Biochemist: Our target is a DUF2250 domain-containing protein from Ignisphaera aggregans, with this sequence: MSSKSKIISNVMAYVKDEELKSKLENLTPEEVKVLEYFIQNVSVGAIVAVRELKSLYRVEDPRHVIRRLIEKGLLEQGYGNYSLAKSLREALLSILLASKV

The starting binder is a nanobody, numbered sequentially along its chain: QVQLQESGGGLVQPGGSLRLSCIASGRVSSISIVGWFRQVPGKERTFVSGIFWNIDETYYVNSVKGRFTISRDRAKNTVYLQMNSLKPEDTAVYYCAALVIAGFRLYWGQGTQVTVSS

Backbone model:
């Protein structure tokens, strides 16, 4: 499922945790869509995220999908926002560092 | 498409300070991370500092920790690098770079010269 996402596949190349890699490989299509949204946006206010995911990305129940991704350790809930999990944020930094040339 | 423009470089004595600015334009909402890099002639660009566009999380190379501070003003689409206690070894061209993870695109500014000399 997640092997069809170029964004997730490229980020996964910089993830060190094998358990997290396994979770990234076993996402449903809606989980892929929501995770791609958060990989690109990193941190979004909860009301805005739910609204955009429902209206623009056609995710029927965004809060349910977000909760599942939090349970998998791929997203984090903060005060009034949702964020990409720290391990995935570190992968994004690694992509930046690898692009020095 | 993101365009970046650095400013704020110049000549300063050891121990002095400079503040670099990196103004982003274009599809700014697509930026994931902005980083500062520096390059000495004949050497590769090296990482200095980075900040996420949408979360207050920052990173520094060890040699600048405690002396440099990266920050961001989202209303002005600008990332700053406050450089204090400057040393001759900080002399370089400083570049800002923006990672847009959709499409795995890295956008660079033109660079700004920082020279630390007596």
């Amino acid at each position: 499922m997640s092997s069809k996402s170029k964004i997730i596949s490229n980020v996964m190349a910089y993830v060190k945790d094998e358990e997290l890699k396994s979770k990234l490989e076993n996402l449903t299509p809606e989980e892929v869509k929501v995770l791609e949204y958060f990989i690109q946006n990193v941190s979004v206010g909860a009301i805005v995220a739910v609204r955009e995911l429902k209206s623009l990305y056609r995710v029927e129940d965004p809060r349910h999908v977000i909760r599942r991704l939090i349970e998998k350790g791929l997203l984090e809930q903060g005060y009034g926002n949702y964020s990409l999990a720290k391990s995935l944020r570190e992968a994004l930094l690694s992509i930046l560092l690898a692009s020095k040339v | 498409q993101v365009q970046l423009q650095e400013s704020g470089g110049g000549l300063v004595q050891p121990g002095g300070s400079l503040r670099l600015s990196c103004i982003a334009s274009g599809r700014v909402s697509s930026i994931s991370i902005v980083g500062w890099f520096r390059q000495v002639p004949g050497k590769e660009r090296t990482f200095v500092s980075g900040i996420f566009w949408n979360i207050d999380e920052t990173y520094y190379v060890n040699s600048v920790k405690g002396r440099f501070t990266i920050s961001r003003d989202r209303a002005k689409n600008t990332v700053y690098l406050q450089m204090n206690s400057l040393k001759p070894e900080d002399t370089a061209v400083y570049y800002c770079a923006a990672l847009v993870i959709a499409g795995f695109r890295l956008y660079w500014g033109q660079g700004t010269q920082v020279t630390v000399s007596s």

Where do they meet?

Structural biologist: The binder's CDR1 and framework cover a hydrophobic stretch of target helix, including L92, L93 and L96. CDR2 reaches target N41, V42, S43 and R89, while CDR3 extends toward target I7, N10, V11 and I95. The structures and outcomes we discuss are all computed: plausible, but unverified by measurement.

Biochemist: Is G35W, in CDR1, affinity-enhancing, affinity-reducing or neutral?

Structural biologist: Strongly affinity-reducing, by prediction. Glycine only grazes target L96. Tryptophan contacts target L93 and L96 and hydrogen-bonds to the L93 backbone, but binder I33 and L99 lose L96, and L99 also loses target I95. Although binder L106 and W108 pick up L96, the ring seems to displace existing packing.

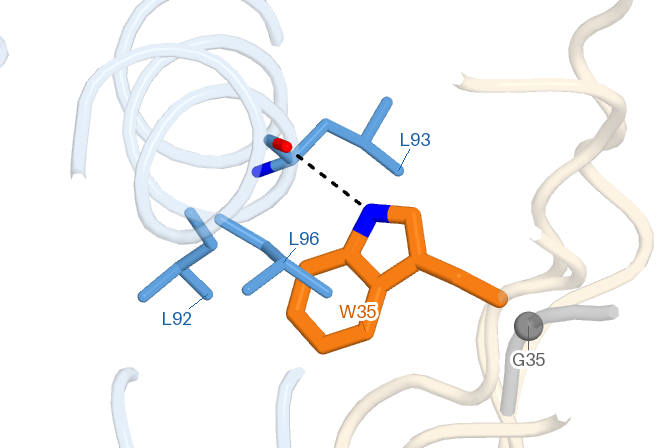
G35W is shown with target L92, L93 and L96, the old side chain in gray, the new in orange and the target residues in blue. In every panel, a dashed line is a polar contact in that particular model; the discussion ignores those that don't recur across predictions.

Biochemist: True or false: with F52Y, in CDR2, the binder holds the target less well than the starting design.

Structural biologist: True, it is predicted to bind less well. Phenylalanine lies against target V42, R89 and L92. Tyrosine keeps R89 and hydrogen-bonds to its backbone, but gives up V42 and L92, apparently a poor trade.

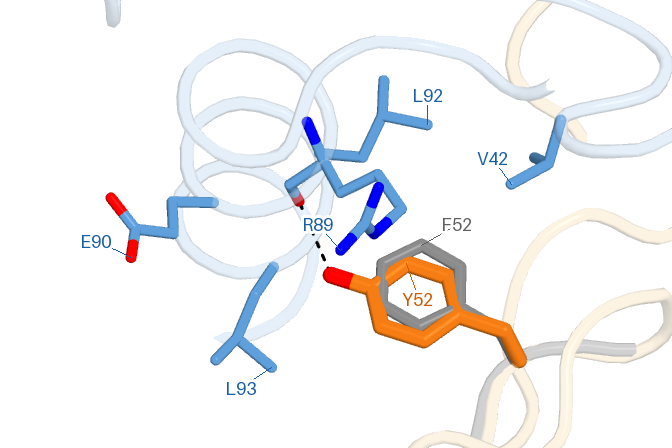
F52Y is shown with target V42, R89, L92 and L93.

Biochemist: What does I55R, also in CDR2, do to complex formation?

Structural biologist: It is predicted to favor it, and this design becomes the current lead. Isoleucine touches only target R89. Arginine also reaches target V42 and S43, and hydrogen-bonds to the strand serines S43 and S83. Those bonds probably outweigh the like charge of R89 nearby and some lost packing at binder I33 and L99.

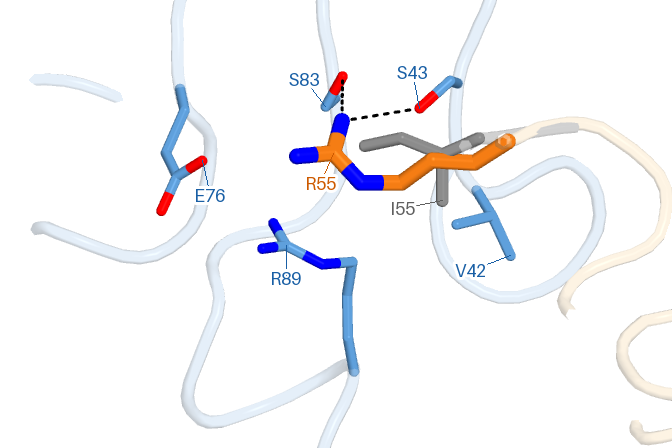
I55R is shown with target V42, S43, S83 and R89.

Biochemist: How would you classify G103T, in CDR3?

Structural biologist: As neutral for predicted affinity, so the lead stands. Neither residue makes lasting contact with the target. Binder R45 gains a contact with target V101, to no evident benefit.

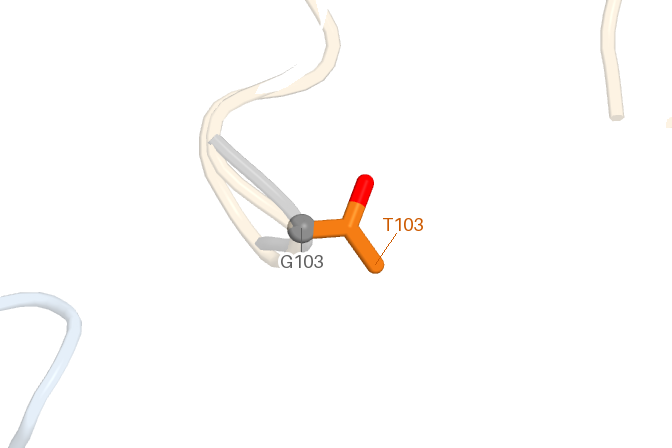
G103T is shown, with no target residue close enough to be drawn.

Biochemist: True or false: N54R, in CDR2, weakens binding relative to the current lead.

Structural biologist: False; it should bind about as well in the model, and we keep asparagine. Its hydrogen bond to the backbone of target N41 gives way to arginine resting against that residue, seemingly an even exchange.

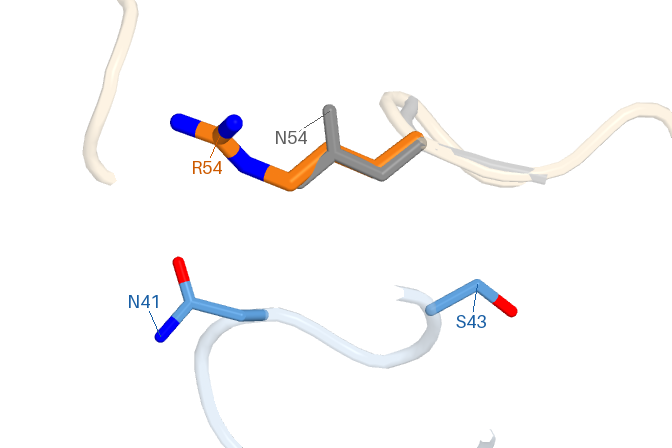
N54R is shown with target N41 and S43.

Biochemist: And how does N54D affect complex formation?

Structural biologist: It is predicted to disfavor it. Aspartate shifts from target N41 to V42, touching it and bonding to its backbone, while binder F47 loses target L93. Arginine does without the N41 bond, so the cost may instead come from placing a negative charge beside a hydrophobic residue.

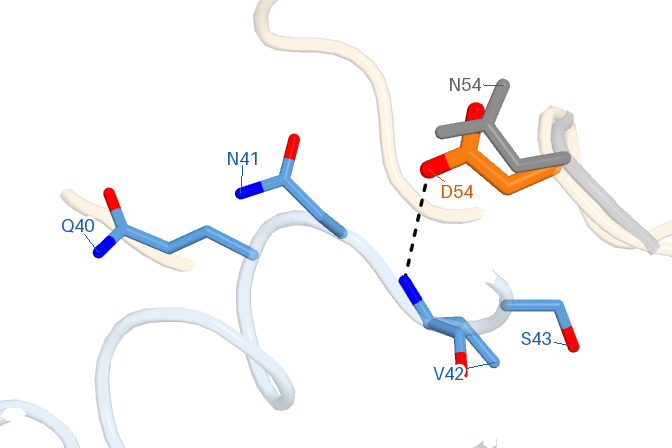
N54D is shown with target Q40, N41, V42 and S43.

Biochemist: Does L99F, in CDR3, raise affinity, lower it or leave it alone?

Structural biologist: It lowers the predicted affinity. Both side chains touch target I95, so the ring finds no new partner, and binder I33 trades target L93 for L92. These small shifts don't clearly explain the loss.

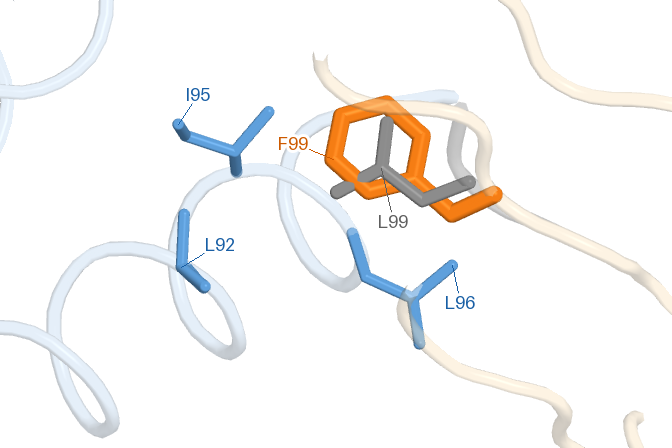
L99F is shown with target L92, I95 and L96.

Biochemist: True or false: F52I binds less well than the current lead.

Structural biologist: True, predicted binding is weaker. Isoleucine keeps target V42 and R89 but misses L92, as tyrosine did. Binder R55 also loses its bond to target S43, though binder W108 gains target K100. Being hydrophobic seems insufficient here without phenylalanine's shape and reach.

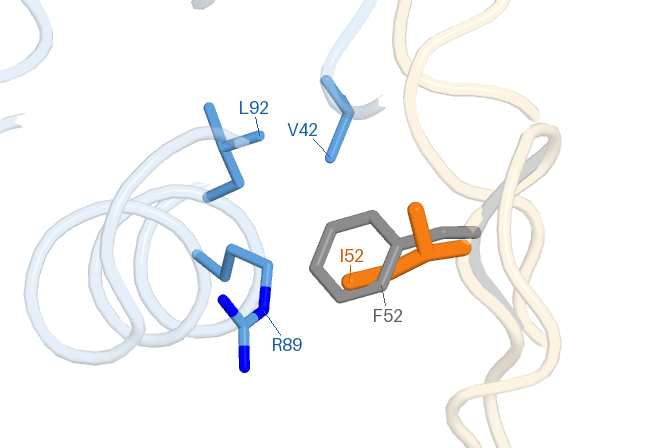
F52I is shown with target V42, R89 and L92.

Biochemist: What do you expect of the complex with S32K, in CDR1?

Structural biologist: Its formation is predicted to be strongly disfavored. Serine only brushes target I39, Q40 and V42, whereas lysine lies along Q40 and hydrogen-bonds to its backbone. Despite some gains elsewhere, binder I33, F52 and I101 lose target L96, L92 and V11, respectively. A charged side chain may be hard to accommodate without disturbing that packing.

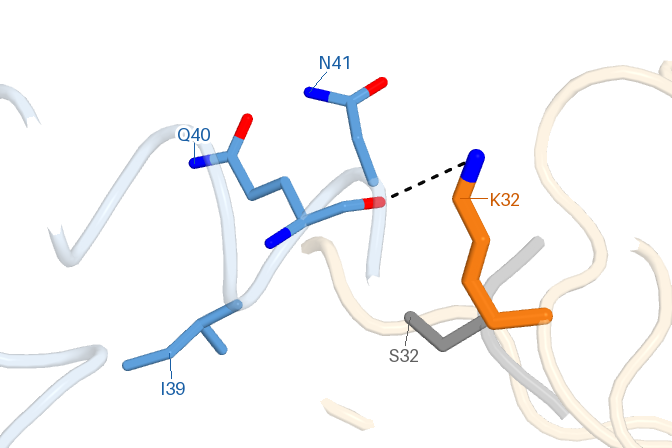
S32K is shown with target I39, Q40 and N41.

Biochemist: Which category does F52D fall into?

Structural biologist: Strongly affinity-reducing, in the prediction. Aspartate scarcely reaches target V42 and R89, forms no salt bridge and abandons L92. Binder R55 loses its bond to target S43, and binder E57 its packing against R89. The ring probably supports its CDR2 neighbors as well as covering the target.

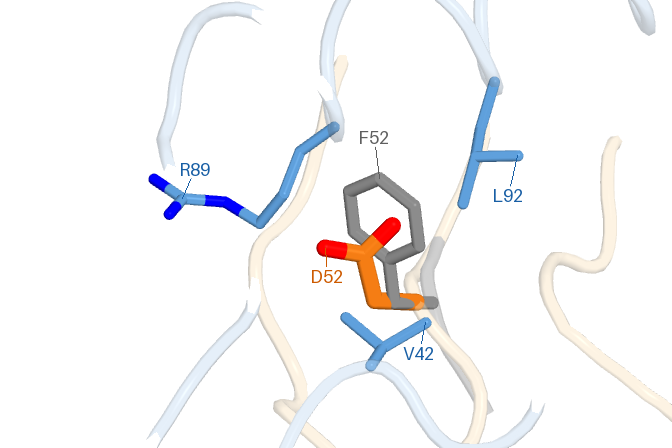
F52D is shown with target V42, R89 and L92.

Biochemist: True or false: R55D leaves the binder weaker than the current lead.

Structural biologist: True, it is predicted to bind far less well. Aspartate removes the like-charge pairing with target R89, but only touches target S43, losing the serine hydrogen bonds and the contacts with V42 and R89. Reach and hydrogen bonding appear to matter more here than complementary charge.

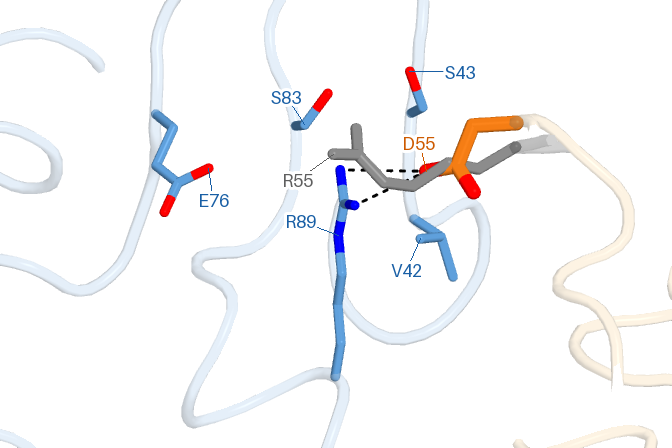
R55D is shown with target V42, S43, S83 and R89.

Biochemist: How does complex formation respond to G35R?

Structural biologist: It is predicted to suffer greatly. Where glycine left space, arginine hydrogen-bonds to the backbone of target L93 and I95. But binder I101 loses target V11, and binder L106 loses target S99. A long, charged side chain probably crowds this hydrophobic surface.

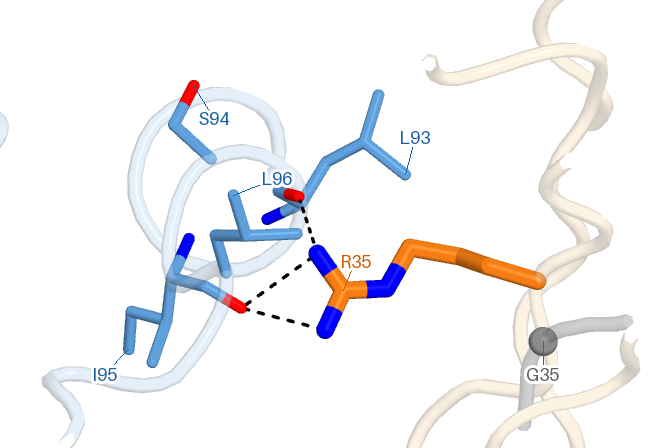
G35R is shown with target L93, I95 and L96.

Biochemist: And G35L: enhancing, reducing or neutral?

Structural biologist: Sharply reducing, for predicted affinity. Leucine settles against target L96, and CDR3 gains some contacts, but binder F37 loses L96, and binder I33 and F47 lose target L93. Aromatic, charged and aliphatic replacements all fare badly, suggesting that glycine's small size lets its neighbors sit against the helix.

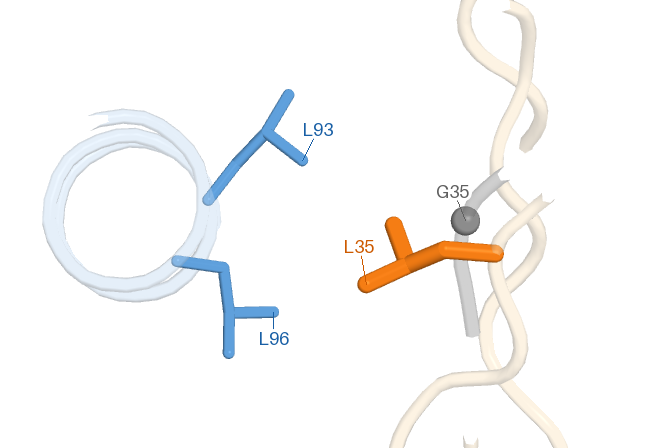
G35L is shown with target L93 and L96.

Biochemist: True or false: with S32Q, the binder no longer matches the current lead.

Structural biologist: False; it is predicted to bind better and becomes the current lead, retaining R55. Glutamine turns serine's glancing contact into packing against target Q40 and V42, with a hydrogen bond to the Q40 backbone. Binder A102 loses Q40, but binder I33 and L99 gain target L92, and binder L106 gains target L96. Lysine also bonds to that backbone, so the advantage probably lies in doing so uncharged, with the surrounding hydrophobic packing intact.

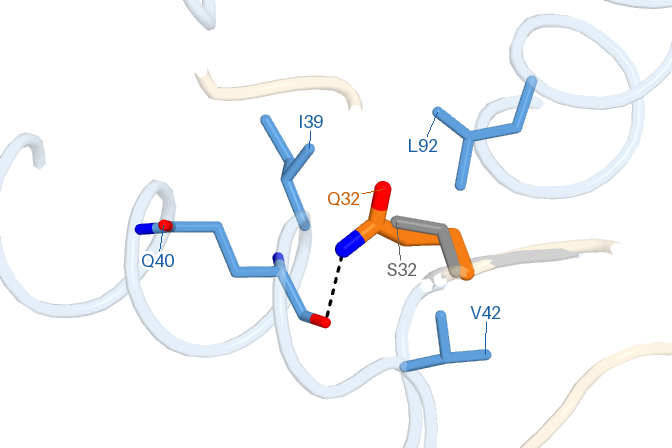
S32Q is shown with target I39, Q40, V42 and L92.

Biochemist: What is the effect of L106T, in CDR3, on complex formation?

Structural biologist: It is predicted to leave it essentially unaffected, so leucine stays. Leucine touches target L96 and S99. Threonine gives up L96 but adds a hydrogen bond to S99, and the changes seem to cancel.

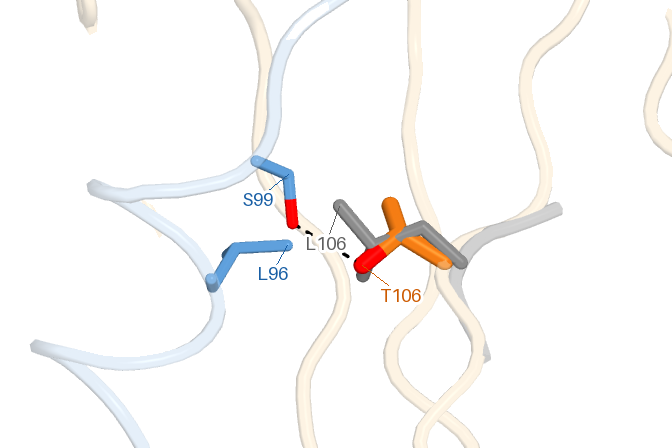
L106T is shown with target L96 and S99.

Biochemist: How do you classify I33M, in CDR1?

Structural biologist: Neutral for predicted affinity, and it is not carried forward. Methionine covers target L92, L93 and L96 just as isoleucine does, so either hydrophobic side chain seems to serve.

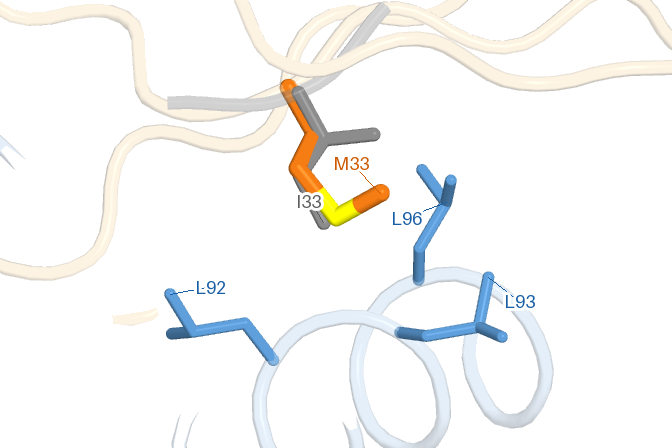
I33M is shown with target L92, L93 and L96.

Biochemist: True or false: E57L, in CDR2, costs binding relative to the current lead.

Structural biologist: True, the modelled binding is weaker. Leucine still touches target R89 but cannot form glutamate's salt bridge. Binder R55 also loses target V42, R89 and its bond to S43. By offsetting R89's charge, glutamate may help R55 sit so close.

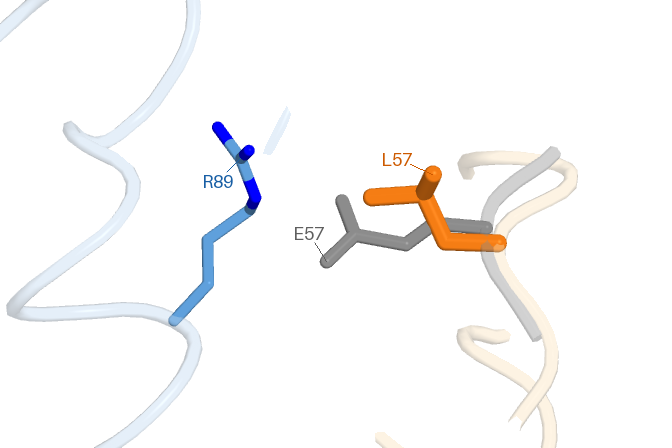
E57L is shown with target R89.

Biochemist: What happens to complex formation with F104W, in CDR3?

Structural biologist: Little change is predicted, so the lead keeps phenylalanine. Both rings rest against target N10, Y14 and I95; the larger one fits but finds no additional partner.

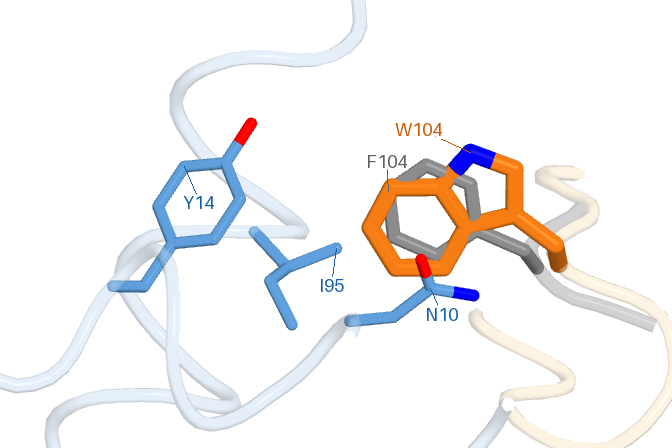
F104W is shown with target N10, Y14 and I95.

Biochemist: Which design is best overall?

Structural biologist: S32Q/I55R, which is predicted to bind far better than the start, with a confidently modelled interface. Its sequence is: QVQLQESGGGLVQPGGSLRLSCIASGRVSSIQIVGWFRQVPGKERTFVSGIFWNRDETYYVNSVKGRFTISRDRAKNTVYLQMNSLKPEDTAVYYCAALVIAGFRLYWGQGTQVTVSS

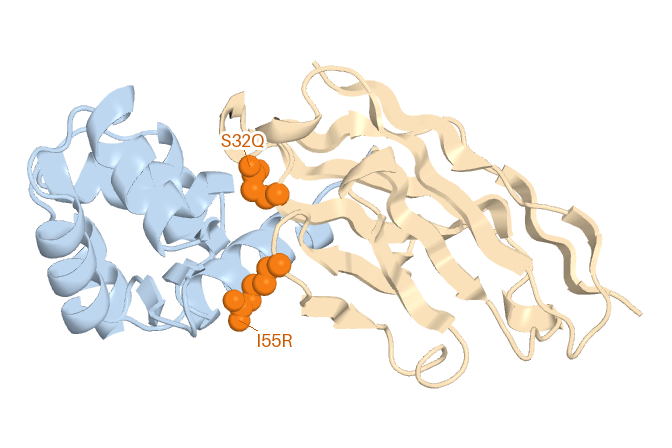
The whole final complex is shown with the target in pale blue, the binder in pale orange and the side chains changed by S32Q/I55R as orange spheres.

Biochemist: So what does this target want from a binder?

Structural biologist: The predictions favor hydrophobic cover for target L92, L93, I95 and L96, supplied by binder I33, F37, F47, Y59, L99, I101 and F104. Methionine serves at binder position 33 and tryptophan at 104, but 99 prefers leucine to phenylalanine. Position 52 favors phenylalanine spanning target V42, R89 and L92, and 35 favors glycine.

Around that core, they favor long polar side chains: neutral glutamine at binder position 32 for the target's Q40 backbone, arginine at 55 for target S43 and S83, and glutamate at 57 for target R89. Binder positions 103 and 106 tolerate threonine, and 54 tolerates arginine.

They argue against bulk at 35, lysine at 32, aspartate at 52, 54 or 55, and giving up the salt bridge at 57. A new hydrogen bond is not enough when it disrupts the packing around it.